Mutating a nanobody against an archaeal glycosyl transferase family 28 protein

The target was an archaeal glycosyl transferase family 28 C-terminal domain-containing protein, possibly a single domain of it: MKIFATLGTHPQPMDRLLEKLDELAGKGRLGKESDLFAQTGSCTHHPINFESKALLEARELEQRIKWADLVISHGGAGSIIHALRLKKKLIVVPRLERFGEHTDSHQVELAKAMERENKAIVVYGMDRLEQAIKDAAKFKPNLDSTRKDLVKAVKACLGPKGLGYGLGCGLG

The starting binder was this nanobody (VHH), numbered sequentially along its chain: QVQLVESGGGLVRTGGSLRLSCAASGSISSFLSAKWYRQAPGLQREWIATIYLGDYSDYASSVEGRFTGSRENEETVYLYLNNLEPEDTAVYYCEVRLKGSPERYWGQGTQVTVSS

A model of the two together, with the target as the first chain:
């Protein structure tokens, strides 16, 4: 199973996700014959069990999403929209304020919308990540466009203050 | 101990082809990636390709479409050099990462010479 993980390009690191992925990969718990690549952004952890790159150009990012069977996203709207348009299985691990990862609640609201519409599996705690990856192998996402709900969630992410790291990372 | 050996270099005419190999021996971990570099006489070493797991590869623009990398198994990668030109004359090097290690391993290089 080809897995692409993106931590986005937000200045606050999200090392909890990157470290957990490295742990699971090292223990052979990402599934048999799984290949993982990660965009690490501002994370300080350097994985030893899979390849990574801090920043991907827009073309590289699209190529990695096309390559993947499963996308694991930090909750940015851009990566979510790309994964859904390419009909990819999607896990969303939204950035959370209590970890110093983000100060904008739009990513959590987008994640909740994806979960309600059965478009993605959502993971808040790293203790659930392994099971979510196993479940994703058999997950049949709702890929029928409920475009109004997706557009509404994206518009909430854009807001009147639609500038900033969450929107820049999410919309490419 | 891990030993890394490039091979497959040689002398070919313009328009010819070669297959380079990069092979690890000794205590074996899976490759995470293999990077190919080359160094022509009097020039800086140049990155030309990266072979990742899962049938994904990147190429420098100078070789894209002419060179193709592939993974034979957990210990061996190939670089196929096609439509060779005199400016492709260089020593070709392989650098690998192994799963579970932060270390990078280099080979000693293999010479490619393209004649007119």
């Amino acid at each position: 199973m080809k897995i692409f993980a993106t931590l986005g390009t937000h200045p606050q690191p999200m090392d909890r996700l990157l470290e957990k992925l490295d742990e699971l990969a090292g223990k052979g718990r990402l599934g048999k014959e799984s290949d993982l690549f990660a965009q690490t952004g501002s994370c300080t952890h350097h994985p030893i069990n899979f390849e990574s790159k801090a920043l991907l150009e827009a073309r590289e990012l699209e190529q990695r999403i096309k390559w993947a069977d499963l996308v694991i996203s930090h909750g940015g709207a851009g990566s979510i929209i790309h994964a859904l348009r390419l009909k990819k299985k999607l896990i969303v691990v939204p950035r959370l304020e209590r970890f110093g990862e983000h100060t904008d609640s739009h990513q959590v609201e987008l994640a909740k919308a994806m979960e309600r519409e059965n478009k993605a599996i959502v993971v808040y705690g790293m203790d659930r990540l392994e099971q979510a990856i196993k479940d994703a192998a058999k997950f049949k996402p709702n890929l029928d466009s409920t475009r109004k709900d997706l557009v509404k969630a994206v518009k909430a992410c854009l807001g009147p203050k639609g500038l900033g790291y969450g929107l820049g990372c999410g919309l490419g | 101990q891990v030993q890394l050996v490039e091979s497959g270099g040689g002398l070919v005419r313009t328009g010819g082809s070669l297959r380079l190999s990069c092979a690890a021996s000794g205590s074996i971990s899976s490759f995470l990636s293999a990077k190919w570099y080359r160094q022509a006489p009097g020039l800086q070493r140049e990155w030309i390709a990266t072979i990742y797991l899962g049938d994904y590869s990147d190429y420098a623009s100078s070789v894209e479409g002419r060179f193709t990398g592939s993974r034979e198994n957990e210990e061996t990668v190939y670089l196929y050099l096609n439509n060779l030109e005199p400016e492709d004359t260089a020593v070709y090097y392989c650098e690998v990462r192994l799963k579970g290690s932060p270390e990078r391993y280099w080979g000693q290089g293999t010479q490619v010479t393209v004649s007119s």

All structures and binding effects described here were computed, not measured.

Step 1. The mutation S33L replaced a CDR1 serine that hydrogen-bonded to the target's Glu51 and rested against it. The modelled interaction got far weaker, and the starting design remained the parent sequence. The variant could not be placed reliably on the target. Leucine lacks the hydroxyl for that bond, and its bulk probably did not fit so close to the glutamate.

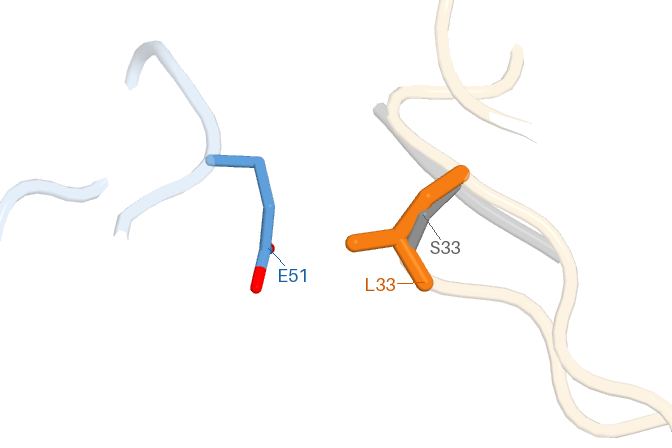
S33L is shown beside target Glu51, with the old side chain in gray, the new one in orange and the target in blue. The close-ups each come from a single predicted structure, whose polar contacts are dashed; the text goes by what most predictions agree on, which may be fewer bonds.

Step 2. L32Y put a tyrosine in place of the CDR1 leucine that lay against the target's loop residues Asn49, Phe50 and Glu51. This variant ranked far worse than the parent and was dropped. No dependable binding arrangement emerged, perhaps because the longer, rigid ring could not settle against the loop as leucine had.

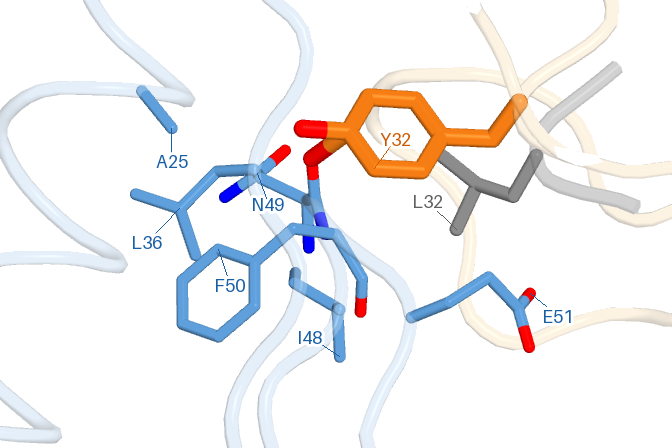
L32Y is shown with target residues including Asn49, Phe50 and Glu51.

Step 3. L53I+L98V altered a CDR2 leucine that touched target Asp35 and a CDR3 leucine that only grazed target Ile48. Predicted binding was essentially unchanged, so the parent was kept. Ile53 and Val98 made the same contacts as their predecessors, and the backbone of binder Gly100 gained a hydrogen bond to target Asn49. Exchanging one aliphatic side chain for another apparently offered the target little that was new.

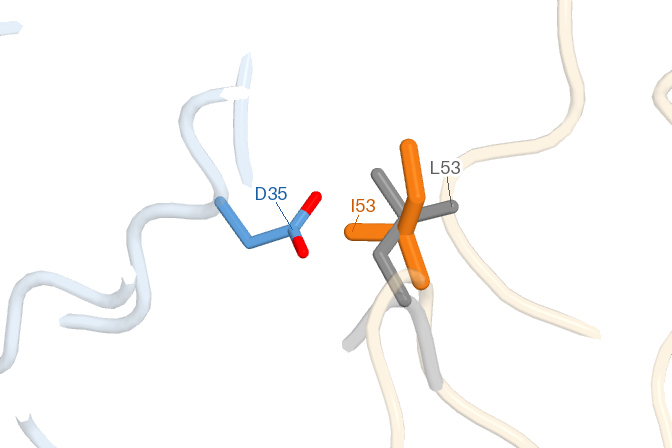
L53I is shown next to target Asp35.

Step 4. L53R+Y56F changed two CDR2 residues: Leu53, beside target Asp35, and Tyr56, which lay across Gln63, Arg64 and Trp67 of a target helix and hydrogen-bonded to Gln63. The pair was predicted to boost binding, and this design became the parent sequence. Arg53 formed a salt bridge with Asp35, while Phe56 kept the helix packing without the hydrogen bond. Elsewhere, binder Asp58 gained a salt bridge to target Lys53, and binder Gly100 a backbone hydrogen bond to Asn49. The binder's Gly54 lost its backbone bond to Trp67, and its Arg97 lost packing against Glu51. Giving Asp35 a positive partner was a plausible source of the gain, although neither mutation was tested alone.

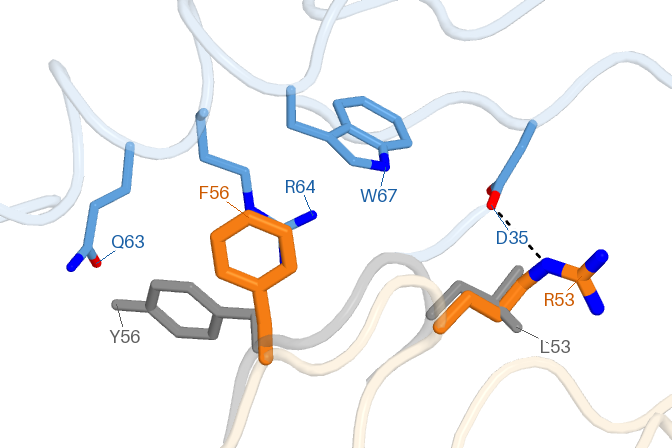
L53R+Y56F is shown with target Asp35, Gln63, Arg64 and Trp67, the old binder superimposed on the new pose.

Step 5. K99M removed the charge from a CDR3 lysine that leaned on target Asn49. The result was a poorer predicted binder and was not kept. Met99 only brushed the target's Ile48 and Asn49, which suggested that lysine suited this polar edge of the site better than a nonpolar chain of similar length.

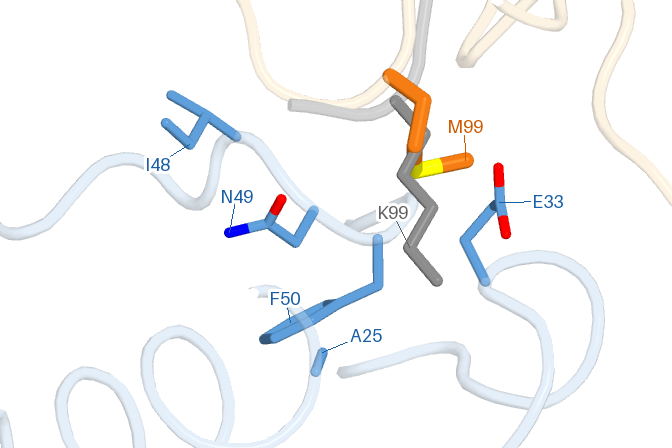
K99M is shown with target residues including Ala25, Glu33, Ile48 and Asn49.

Step 6. S33H placed a histidine where the binder's serine hydrogen-bonded to target Glu51. It ranked far worse, leaving the parent as it was. His33 still touched Glu51 and hydrogen-bonded to it, so the contacts did not explain the drop. Since leucine had also fared badly here, the position may have needed a small side chain.

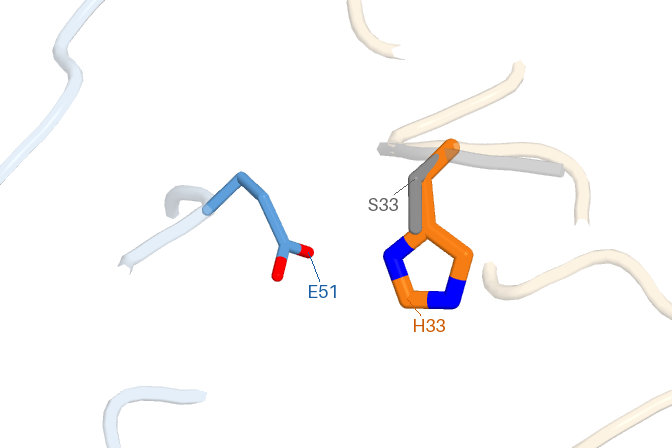
S33H is shown beside target Glu51.

Step 7. Y52R+R53E replaced the CDR2 tyrosine that sat against target Phe37 and Glu51, and reversed the charge of the arginine paired with target Asp35. The modelled interaction got weaker, and both mutations were discarded. Arg52 made a salt bridge with Glu51, but lost Phe37 and lay near the target's positive Arg64. Glu53 faced Asp35 with a like charge. Binder Leu32 also lost contact with Asn49, and binder Arg97 lost its hydrogen bond to the backbone of target Pro47. Repulsion and lost contacts together probably outweighed the new salt bridge.

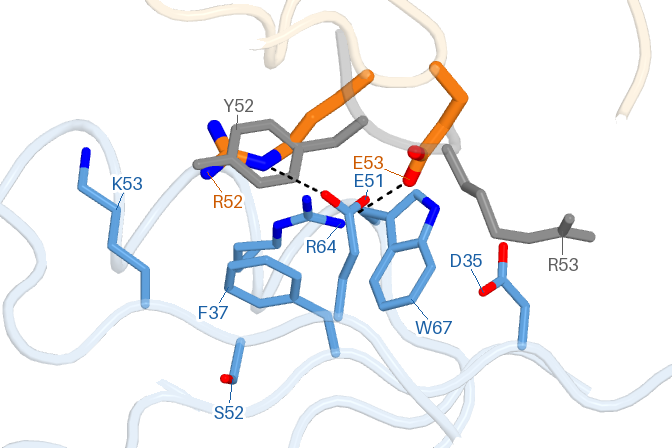
Y52R+R53E is shown with target residues including Asp35, Phe37, Glu51 and Arg64.

Step 8. Y52K+K99Y exchanged the binder's tyrosine on target Phe37 and Glu51 for lysine, and its lysine on target Asn49 for tyrosine. The combination was predicted to diminish binding sharply and was set aside. The complex was too uncertain to show new contacts. Losing the ring against Phe37 may have mattered, but position 99 had already proved sensitive, so either mutation could have been responsible.

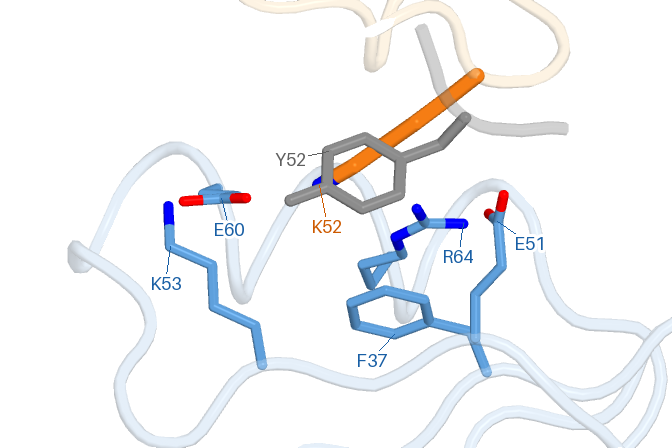
Y52K is shown with target Phe37, Glu51, Lys53, Glu60 and Arg64.

Step 9. F56E introduced a glutamate where the binder's phenylalanine covered target Gln63, Arg64 and Trp67. This was a far poorer predicted binder, with no trustworthy placement on the target, and the parent stayed. Although glutamate could in principle pair with Arg64, this helix face seemed to favor a broad ring, which both tyrosine and phenylalanine had supplied.

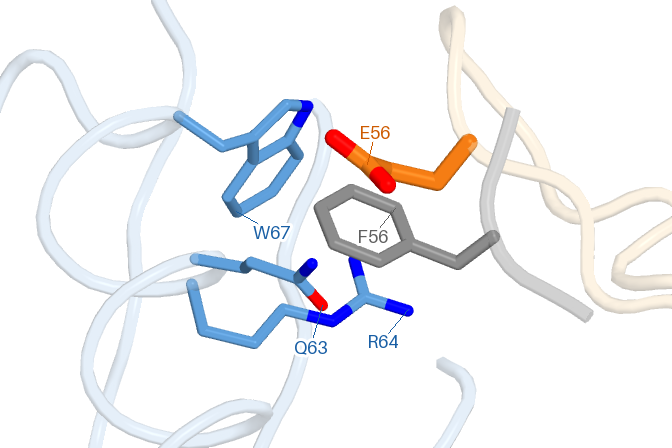
F56E is shown against target Gln63, Arg64 and Trp67.

Step 10. D58L replaced a CDR2 aspartate that formed a salt bridge with target Lys53 and also sat near the negative charge of target Glu60. The modelled interaction got stronger, making this the new parent sequence. Leu58 packed against Glu60. The binder's framework residue Glu64 gained a salt bridge to target Arg59, its Gly54 regained the backbone bond to Trp67, and its Pro102 settled against Ile48, while its Gly100 lost the bond to Asn49. Trading repulsion for packing was apparently worth more than the Lys53 salt bridge, and may have let the nanobody seat itself better.

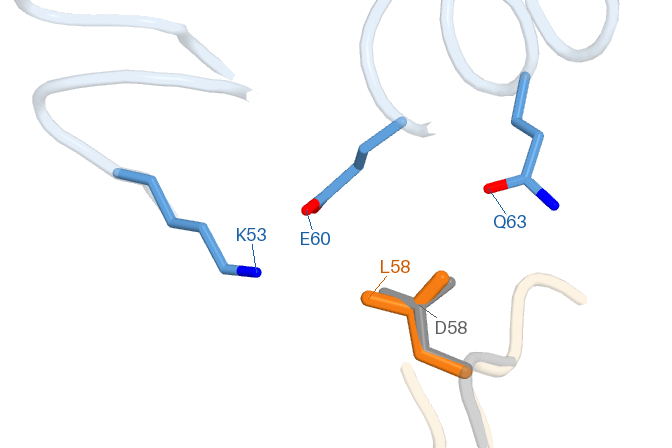
D58L is shown with target Lys53, Glu60 and Gln63, the old binder superimposed on the new pose.

Step 11. F31M changed a CDR1 phenylalanine that had no consistent contact with the target. The variant ranked about level with the parent and was not adopted. Met31 found no lasting partner either, so this position probably contributed little to the interface.

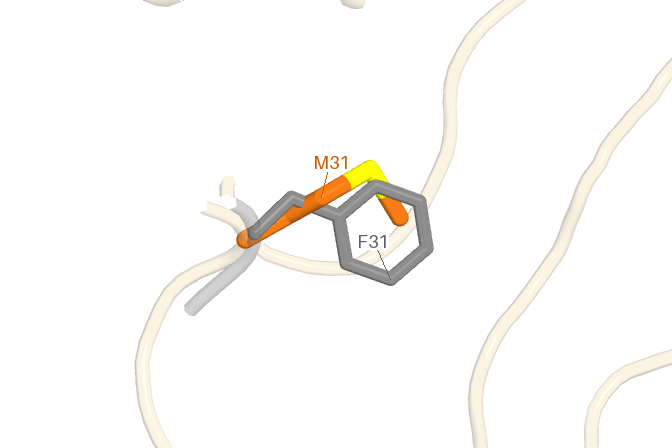
F31M is shown with no target residue near enough to be drawn.

Step 12. R97Q+G100L altered two CDR3 residues. Arg97 had a salt bridge with target Glu51 and a hydrogen bond to the backbone of target Pro47, while Gly100 bonded main chain to main chain with target Ile48. The design ranked far worse and was rejected. No reliable complex was predicted. Glutamine is shorter than arginine and cannot form a salt bridge, and leucine may have restricted the loop, but this step could not separate those effects.

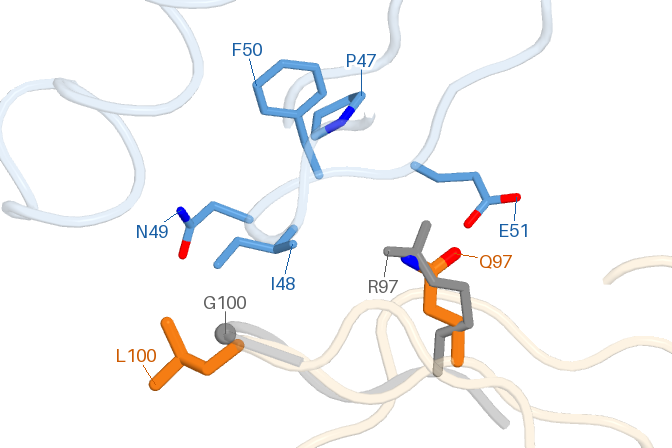
R97Q+G100L is shown along the target loop from Pro47 to Glu51.

Step 13. R53G+F56Y removed the binder side chain paired with target Asp35 and restored the hydroxyl to the ring lying on target Gln63, Arg64 and Trp67. The modelled interaction got much weaker, and the parent was retained. The binder's position on the target became uncertain. Because the starting design had accommodated Tyr56, the glycine was the likelier cause: it gave up the salt bridge and may have loosened CDR2. It was not tested alone, however.

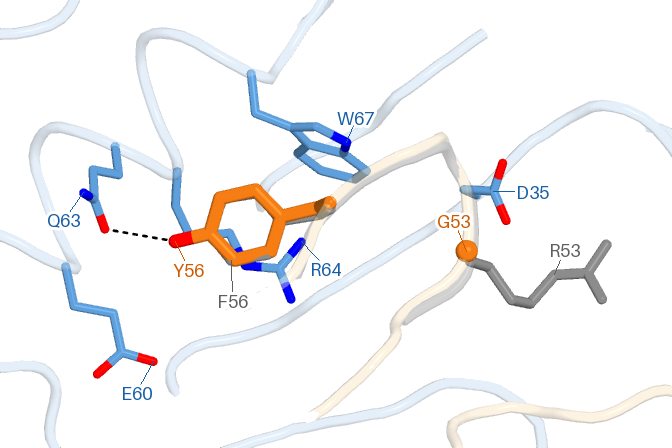
R53G+F56Y is shown with target residues including Asp35, Gln63, Arg64 and Trp67.

Step 14. Y52S+G100L shortened the binder residue resting on target Phe37 and Glu51, and added a side chain to the glycine whose backbone bonded to target Ile48. The pair was predicted to diminish binding and was not carried forward. Ser52 lost the tyrosine's packing and hydrogen-bonded to target Arg64, while Leu100 kept the backbone bond. The binder's Leu58, Tyr59 and Arg104 gained contacts with the target's Gln63, Arg59 and Glu51, respectively, but binder Lys99 lost a hydrogen bond to the backbone of target Ala25. Every design lacking Tyr52 had ranked worse, which hinted that its ring mattered, though each carried a second mutation. The surviving backbone bond also suggested that R97Q had contributed to the larger drop in step 12.

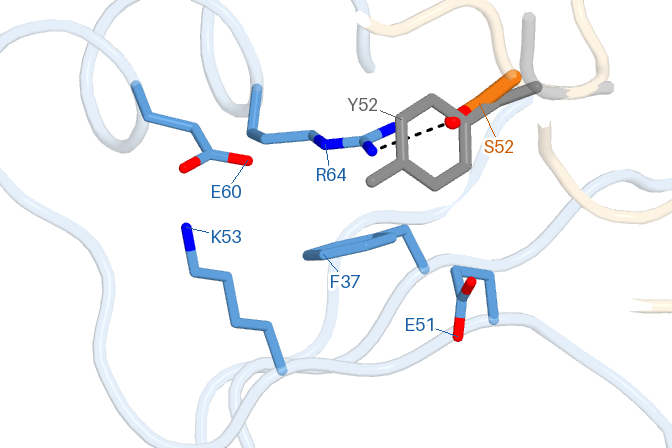
Y52S is shown with target residues including Phe37, Glu51 and Arg64.

Step 15. F31M+P102L combined the earlier mutation at the noncontacting CDR1 position with replacement of a CDR3 proline that touched target Ile48. This was a better predicted binder, and both mutations were kept. Leu102 held on to Ile48 and also reached target His46, whereas Met31 still had no regular partner. Binder Leu32 lost its contact with Glu51. Since F31M alone had made no clear difference to the same parent, the gain most likely came from P102L, whose longer nonpolar side chain could cover more of the target loop.

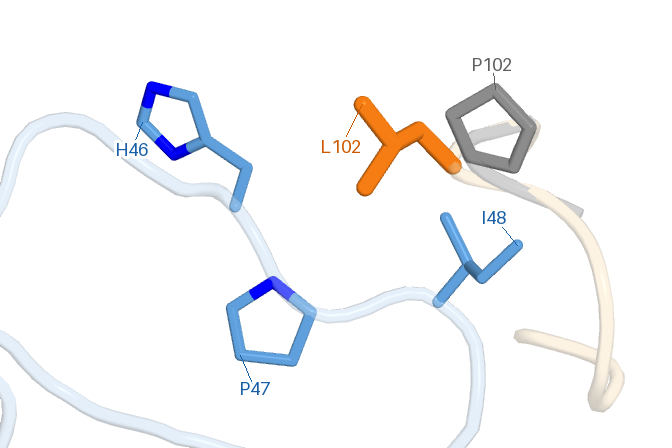
P102L is shown with target His46, Pro47 and Ile48.

The best design overall carried F31M+L53R+Y56F+D58L+P102L, ranked far better than the start and had a confidently predicted interface: QVQLVESGGGLVRTGGSLRLSCAASGSISSMLSAKWYRQAPGLQREWIATIYRGDFSLYASSVEGRFTGSRENEETVYLYLNNLEPEDTAVYYCEVRLKGSLERYWGQGTQVTVSS

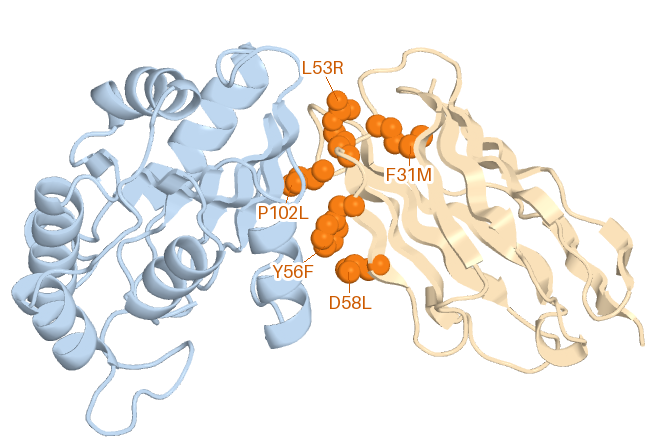
The final complex is shown with the target in pale blue, the binder in pale orange and the side chains that differ from the start as orange spheres.

Against the target loop from His46 to Glu51, the predictions favored a close fit from CDR1 and CDR3. On the binder, that meant leucine at 32, a small hydrogen-bonding serine at 33, arginine at 97 to pair with Glu51, and lysine at 99 beside Asn49. The backbone of binder Gly100 bonded to Ile48, and a nonpolar leucine at 102 spanned His46 and Ile48. Position 31 accepted either phenylalanine or methionine.

In CDR2, the predictions favored an aromatic ring at 52 against target Phe37, a positive side chain at 53 opposite Asp35, another ring at 56 on the Gln63, Arg64 and Trp67 helix face, and an uncharged, nonpolar residue at 58 beside Glu60. The preferences at 52, 53 and 97 were less certain because they rested on paired mutations. The predictions argued against larger side chains at 32 or 33, negative charges at 53, 56 or 58, and giving up the rings at 52 and 56 or the positive charges at 97 and 99.